Student: Which surface of the target, ATPase P from Bacillota, does this 66-residue minibinder cover?

Target: MFSYNIPGRGIIHIEHLVLDLNGTIAVDGKIIPAVFPLLEQIQENLTVHIITSDTFGSVEEQCQGLPFVIKKLSSGDHIREKEEYVKTLGVHKVLAIGNGVNDARMLKNSILSIAVIGREGCAREALFNAQIIVQSIEDALALVLNPQRMRATLRSY

Starting binder: SREAFEAYFRKRARRYIRIMEKFGYDDEETELLAKALAKYYVPKNEDFSEDELYEFAKEVLREENQ

Here is the predicted structure of the unmutated complex.
């Protein structure tokens, strides 16, 4: 569990990190190298969830031996599926990170949320519904690991 | 201990390097992994410099490329 003391918002207790795969932690289907050591540090305190529509199992294989939860999406309404997943975890203890239209409701409903303007771009719907915007997943994950930086970014006073 | 962490670090580095080879990452991307391991995969209770960890990761890279 990570705890963030944010003046103007109170103390926020995060138990779950929920990550979209494509456009967020991966570029052209490959996980960005820095993501591996950063998530390995984060998983010591948070349950890490990776949301994917990948049917080939490459994400599971890349993450074999790491305690990540892989949430596979169906062929249906991905916006609703992502939203329902974070609601099931408890939105008040979720930090969500995404970049796409399909992330918008998940980002809006999670107590903390980050939109990534990465190499695959970032949909305006993700920008409008996230609380923090970063230019790389490395910066997003480093922010998760740094309570004082999180506080400084989100404090109202 | 330092020895226990070094062994663990090298084991994790080797695992990620093998994943990258299997999934078609190039040499530049694999070098970025080595740098990221050194920067972010830091022990809580042992005093390693980033340079020391980076050299461990580069040694593993050389071993895996043989």
């Amino acid at each position: 569990m990570f705890s963030y003391n944010i003046p103007g918002r109170g103390i926020i207790h995060i138990e779950h990190l929920v990550l979209d795969l494509n456009g967020t932690i991966a570029v052209d289907g490959k996980i960005i190298p820095a993501v591996f050591p950063l998530l390995e540090q984060i998983q010591e305190n948070l349950t890490v969830h990776i949301i994917t529509s990948d049917t080939f199992g490459s994400v599971e294989e890349q993450c074999q031996g790491l305690p990540f939860v892989i949430k596979k999406l169906s062929s249906g309404d991905h916006i609703r599926e992502k939203e329902e997943y974070v609601k099931t975890l408890g939105v008040h203890k979720v930090l969500a990170i995404g970049n796409g239209v399909n992330d918008a409701r998940m980002l809006k409903n999670s107590i903390l949320s980050i939109a990534v303007i990465g190499r695959e771009g970032c949909a305006r719907e993700a920008l409008f519904n996230a609380q923090i915007i970063v230019q790389s997943i490395e910066d997003a994950l480093a922010l998760v690991l740094n309570p004082q930086r999180m506080r400084a970014t989100l404090r109202s006073y | 201990s330092r020895e226990a962490f070094e062994a663990y670090f090298r084991k994790r580095a080797r695992r990620y390097i093998r994943i990258m080879e299997k999934f078609g990452y190039d040499d530049e991307e694999t070098e970025l992994l080595a740098k990221a391991l050194a920067k972010y995969y830091v022990p809580k209770n042992e005093d390693f410099s980033e340079d020391e960890l980076y050299e461990f990761a580069k040694e593993v890279l050389r071993e895996e490329n043989q």

Tutor: A mostly helical patch, where the target's Pro33, Phe36, Pro37 and Leu66 offer nonpolar surface among charged residues such as Lys30, Glu40 and Glu138. The binder meets it with two helices and their connecting loop. All structures and binding outcomes here come from computation, not measurement. Each candidate changes the parent, the best binder so far.

Student: How does Leu33 to Ile affect affinity?

Tutor: Predicted affinity falls sharply. In the binder's second helix, Ile keeps Leu's contact with target Pro33 and adds Pro37, but binder Lys39 and Tyr40 lose hold of target Glu138. Branching nearer the backbone may shift the helix. Leu stays.

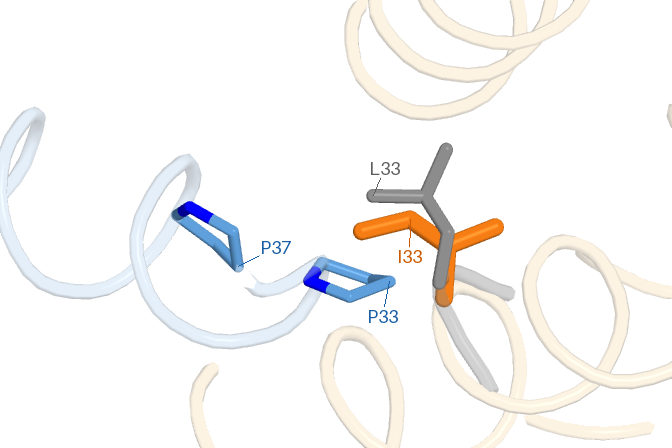
Leu33 to Ile beside target Pro33 and Pro37, with the old side chain gray, the new one orange and target residues blue. Dashes in these pictures mark polar contacts in a single prediction; only those that persist from model to model count as bonds in the text.

Student: Does Tyr8 to Arg improve binding?

Tutor: Yes, predicted binding rises, and Arg8 is carried forward. This first-helix Tyr only grazes target Glu40, and Arg has no lasting contact. Positive charge may suit the acidic surface nearby, though the contacts don't establish that.

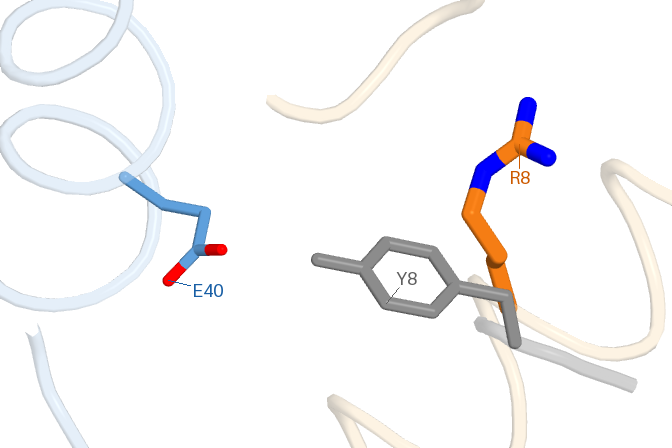
Tyr8 to Arg with target Glu40.

Student: Is Lys44 to Leu predicted to be better?

Tutor: No, comparable, so the parent stands. This second-helix Lys initially pairs with target Glu44, but has no stable partner in the current parent. Leu rests against target Gln41 without evident benefit.

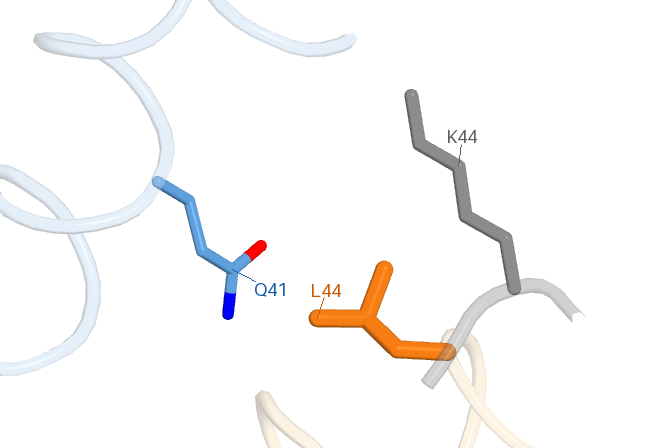
Lys44 to Leu with target Gln41.

Student: Would Glu28 to Ala be a gain or a loss?

Tutor: Neither, as modelled, and Glu stays. Neither side chain engages the target from this second-helix position. Elsewhere, binder Tyr41 gains contacts while binder Tyr16 leaves target Leu66.

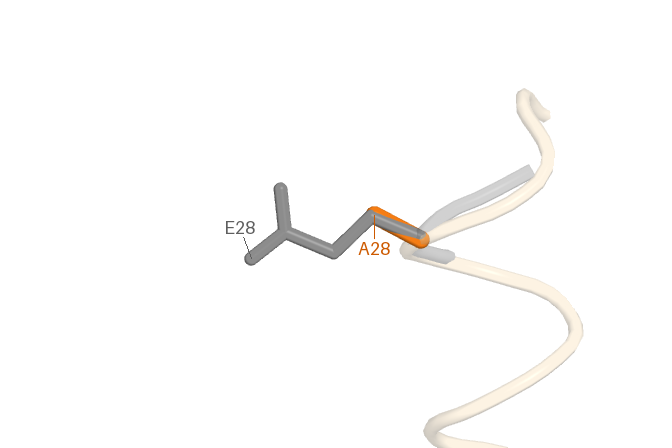
Glu28 to Ala, with no target residue close enough to draw.

Student: Do Glu6 to Arg, Met20 to Val, Glu21 to Leu and Leu32 to Glu together outperform the parent?

Tutor: They are predicted to, and all four are kept. In the first helix, positions 6 and 21 remain out of contact, while Val20 trades Met's contact with target Pro33 for a brush with Phe36. Second-helix Glu32 meets Pro33 as Leu does. Binder Tyr41 gains contact with target Pro37 and a hydrogen bond to Glu40. No single change can take the credit.

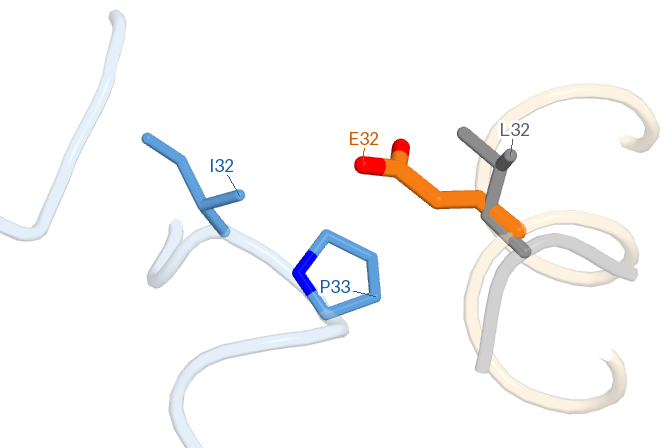
Leu32 to Glu with target Ile32 and Pro33.

Student: True or false: Phe23 to Glu with Tyr25 to Ser beats the parent.

Tutor: False, the pair is predicted to be far worse and is dropped. In the parent's loop, Phe23 lies against target Glu61 and Gln62. Tyr25 covers target Lys30, Ile31 and Pro33, hydrogen bonding to Gln62 and the Ile31 backbone. The candidate has no reliable placement, plausibly because both rings are gone and a negative charge arrives near Glu61.

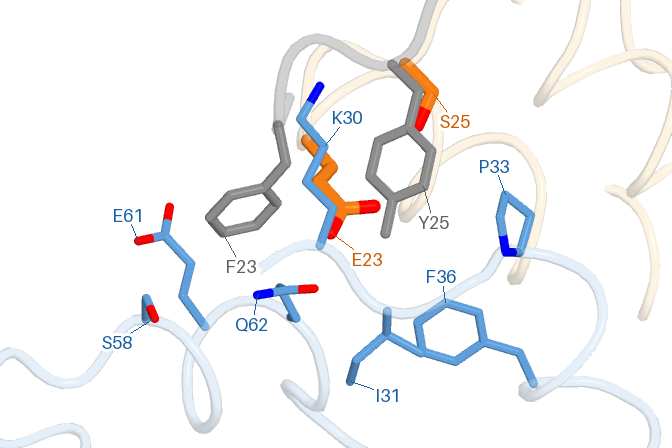
Phe23 to Glu and Tyr25 to Ser, with target residues including Lys30, Ile31, Pro33, Glu61 and Gln62.

Student: What does Tyr40 to Arg do to affinity?

Tutor: It greatly lowers predicted affinity, so Tyr stays. From the second helix, Tyr contacts target Pro37, Leu38 and Glu138, hydrogen bonding to the last. Arg instead meets target Gln41 and pairs with Glu44, while binder Lys39 also loses Glu138. The new salt bridge apparently cannot replace a well-seated ring.

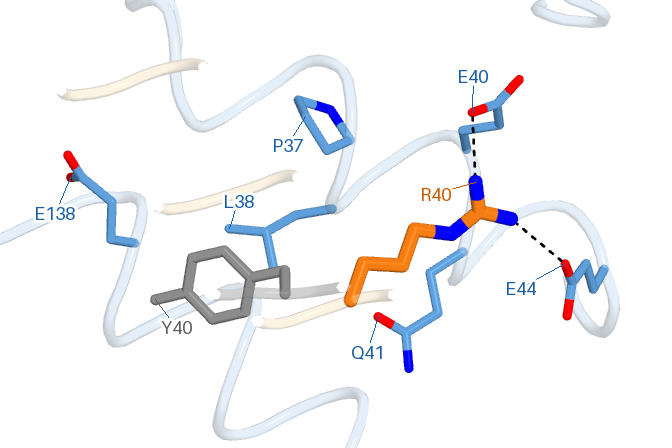
Tyr40 to Arg with target Pro37, Leu38, Glu40, Gln41, Glu44 and Glu138.

Student: Do Phe23 to Trp, Leu33 to Val, Ala36 to Phe and Tyr41 to Leu help?

Tutor: No, modelled binding is much worse, and none is kept. In the parent, these residues meet target Glu61 and Gln62, Pro33, Ala34, and Pro37 and Glu40, respectively. The candidate cannot be placed with confidence. Resizing several contact residues may spoil the fit, but the culprit is unclear.

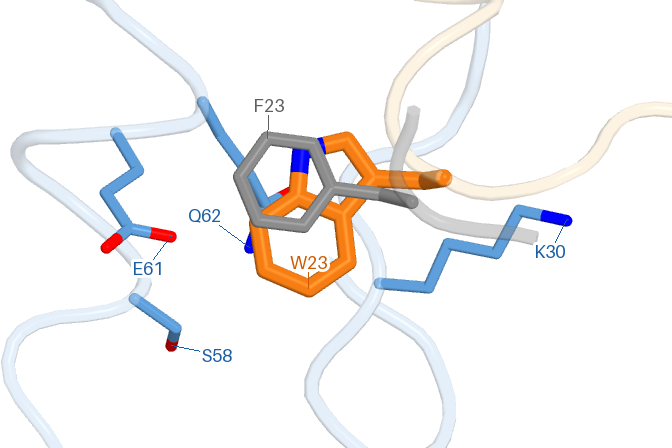
Phe23 to Trp with target Lys30, Ser58, Glu61 and Gln62.

Student: Is Arg15 to Tyr with Glu29 to Ser predicted to be better?

Tutor: No, worse, so the parent stands. First-helix Arg15 touches target Leu66 and hydrogen bonds to the Gly65 backbone; Tyr bonds to the Gln64 backbone instead. Second-helix Ser29 gives up Glu's salt bridge with target Lys30 and only skims Pro33. Binder Tyr41 also loses Pro37 and Glu40. Either change could be responsible.

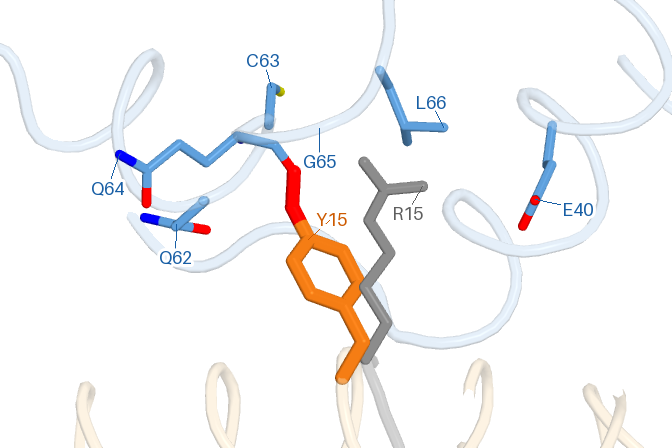
Arg15 to Tyr with target residues including Gln64, Gly65 and Leu66.

Student: Is Glu29 to Trp a gain or a loss?

Tutor: Neither, by prediction, and Glu stays. Trp gives up the bridge to target Lys30 but spreads across Val27, Lys30, Ile32 and Pro33. The broader packing may compensate for the lost charge pair.

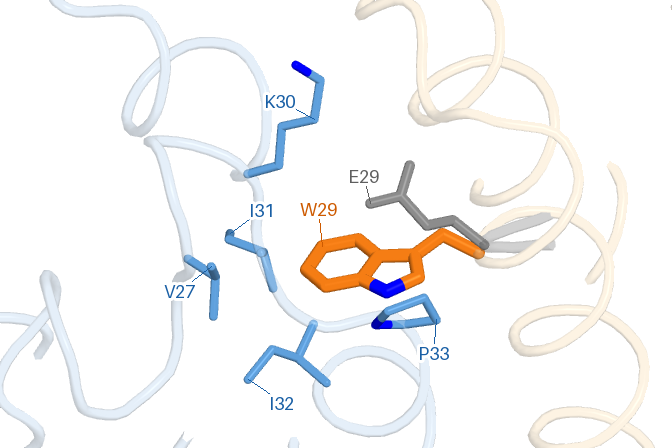
Glu29 to Trp with target Val27, Lys30, Ile31, Ile32 and Pro33.

Student: Would it be correct to say Phe23 to Tyr outperforms the parent?

Tutor: No, it is predicted to underperform, so Phe stays. The loop's ring still meets target Glu61 and Gln62, adding Ser58 and a hydrogen bond to Glu61. But binder Lys39 and Tyr40 lose target Glu138. Accommodating the hydroxyl may tilt the binder at the far end's expense.

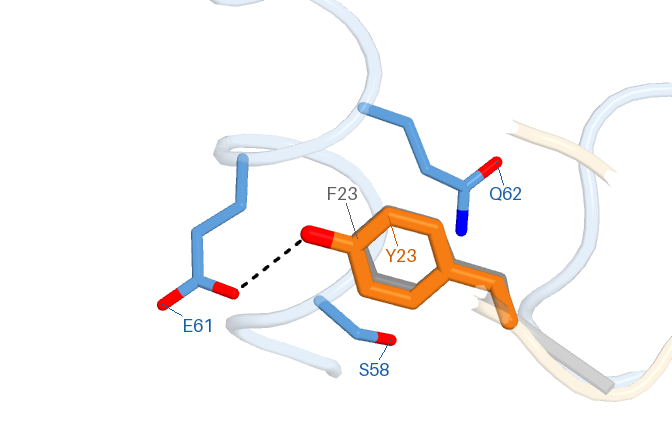
Phe23 to Tyr with target Ser58, Glu61 and Gln62.

Student: True or false: Arg15 to Lys with Val42 to Ala beats the parent.

Tutor: True, as computed, and both are carried forward. Lys15 keeps contact with target Leu66 and exchanges the Gly65 backbone bond for a salt bridge with Glu40. Position 42, in the second helix, stays out of contact. The bridge is a plausible cause, though the pair isn't separated.

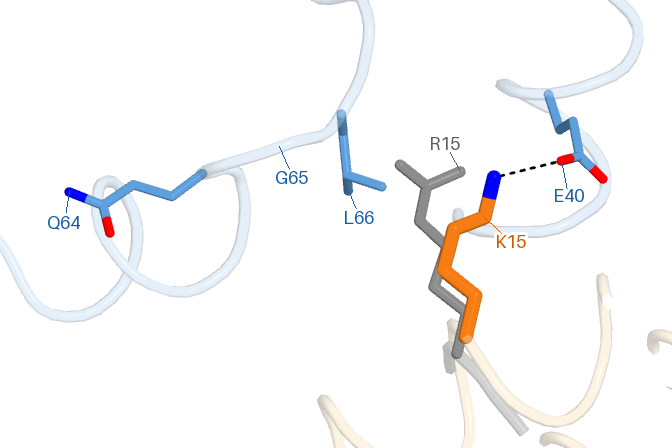
Arg15 to Lys with target Glu40, Gln64, Gly65 and Leu66.

Student: How does Thr30 to Ile affect affinity?

Tutor: It has no discernible predicted effect, so Thr stays. Neither side chain holds a target contact from this second-helix position, so the extra nonpolar surface probably has little to offer.

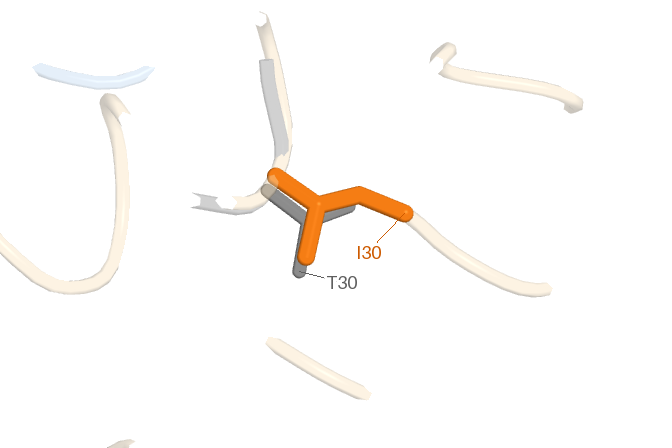
Thr30 to Ile, with no target residue near enough to draw.

Student: Does Leu37 to Glu with Tyr41 to Phe improve binding?

Tutor: No, predicted binding drops steeply, and both are discarded. Second-helix Glu37 still meets target Pro37, but puts a charge where Leu offers a nonpolar surface. Phe41 loses Tyr's hydrogen bond to target Glu40 and its Pro37 contact, only brushing Gln41. Both changes may weaken the cover over that proline.

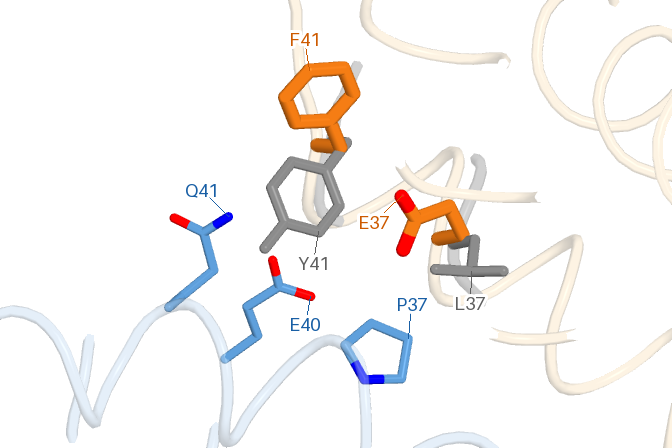
Leu37 to Glu and Tyr41 to Phe with target Pro37, Glu40 and Gln41.

Student: Are Arg12 to Lys, Glu32 to Asp, Tyr40 to Phe and Tyr41 to Met together predicted to be better?

Tutor: No, worse, so the parent stands. First-helix Lys12 preserves the bridge to target Glu40, and Asp32 still meets target Pro33. Phe40 keeps its packing but cannot hydrogen bond to target Glu138, while Met41 retains target Pro37 but loses Glu40 and Gln41. The missing hydroxyls are suspects, though neither is isolated.

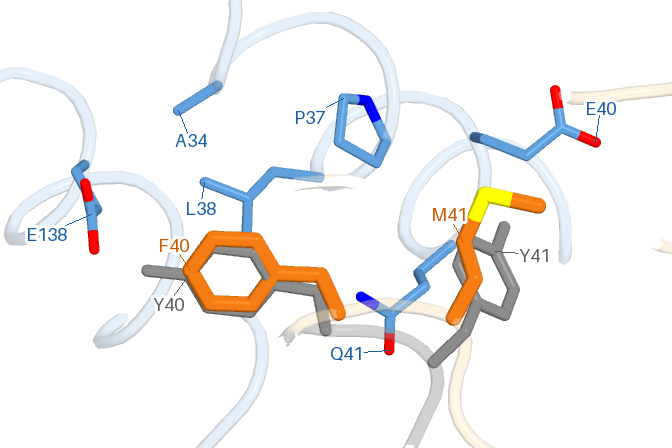
Tyr40 to Phe and Tyr41 to Met with target residues including Pro37, Glu40, Gln41 and Glu138.

Student: Would Arg12 to Ile be a gain or a loss?

Tutor: A predicted gain, and Ile is kept. It still lies against target Glu40, though without Arg's salt bridge, and binder Tyr41 loses its hydrogen bond there too. Meanwhile, binder Arg8 pairs with target Glu44. With binder Lys15 already bridging Glu40, another positive charge there may be dispensable.

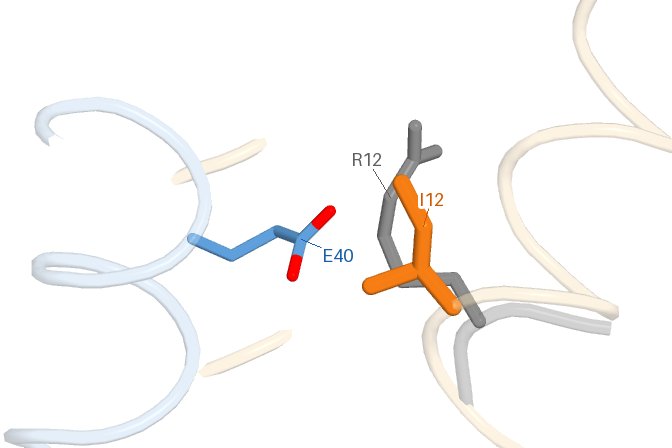
Arg12 to Ile with target Glu40.

Student: Which design is best overall?

Tutor: That last candidate, predicted to bind far better than the start, with a confidently modelled interface. It differs by Arg6, Arg8, Ile12, Lys15, Val20, Leu21, Glu32 and Ala42.

Final binder: SREAFRARFRKIARKYIRIVLKFGYDDEETEELAKALAKYYAPKNEDFSEDELYEFAKEVLREENQ

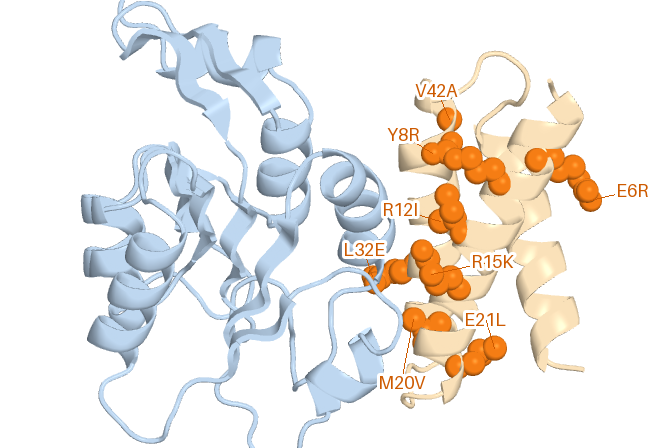
The final complex, with the target pale blue, the binder pale orange and side chains that differ from the start as orange spheres.

Student: So what does this target want from a binder?

Tutor: The predictions favor a nonpolar center, with binder Leu33 and Leu37 over target Pro33 and Pro37, and a small Ala36 against target Ala34. Aromatic rings surround it: binder Tyr16 at target Phe36 and Glu40, Phe23 at Glu61 and Gln62, Tyr25 at Ile31, Tyr40 at Leu38 and Glu138, and Tyr41 at Pro37 and Gln41. Along the first helix, they favor Arg8 and Lys15 facing target Glu44 and Glu40, with nonpolar Ile12 between. Binder position 29 accepts Glu or Trp.

They argue against Ile at binder position 33, Tyr at 23 and Arg at 40, each of which adds local contacts but loses target Glu138. Less certainly, because those changes come in groups, avoid stripping the loop's rings, putting charge at binder position 37 or removing the hydroxyls at 40 and 41.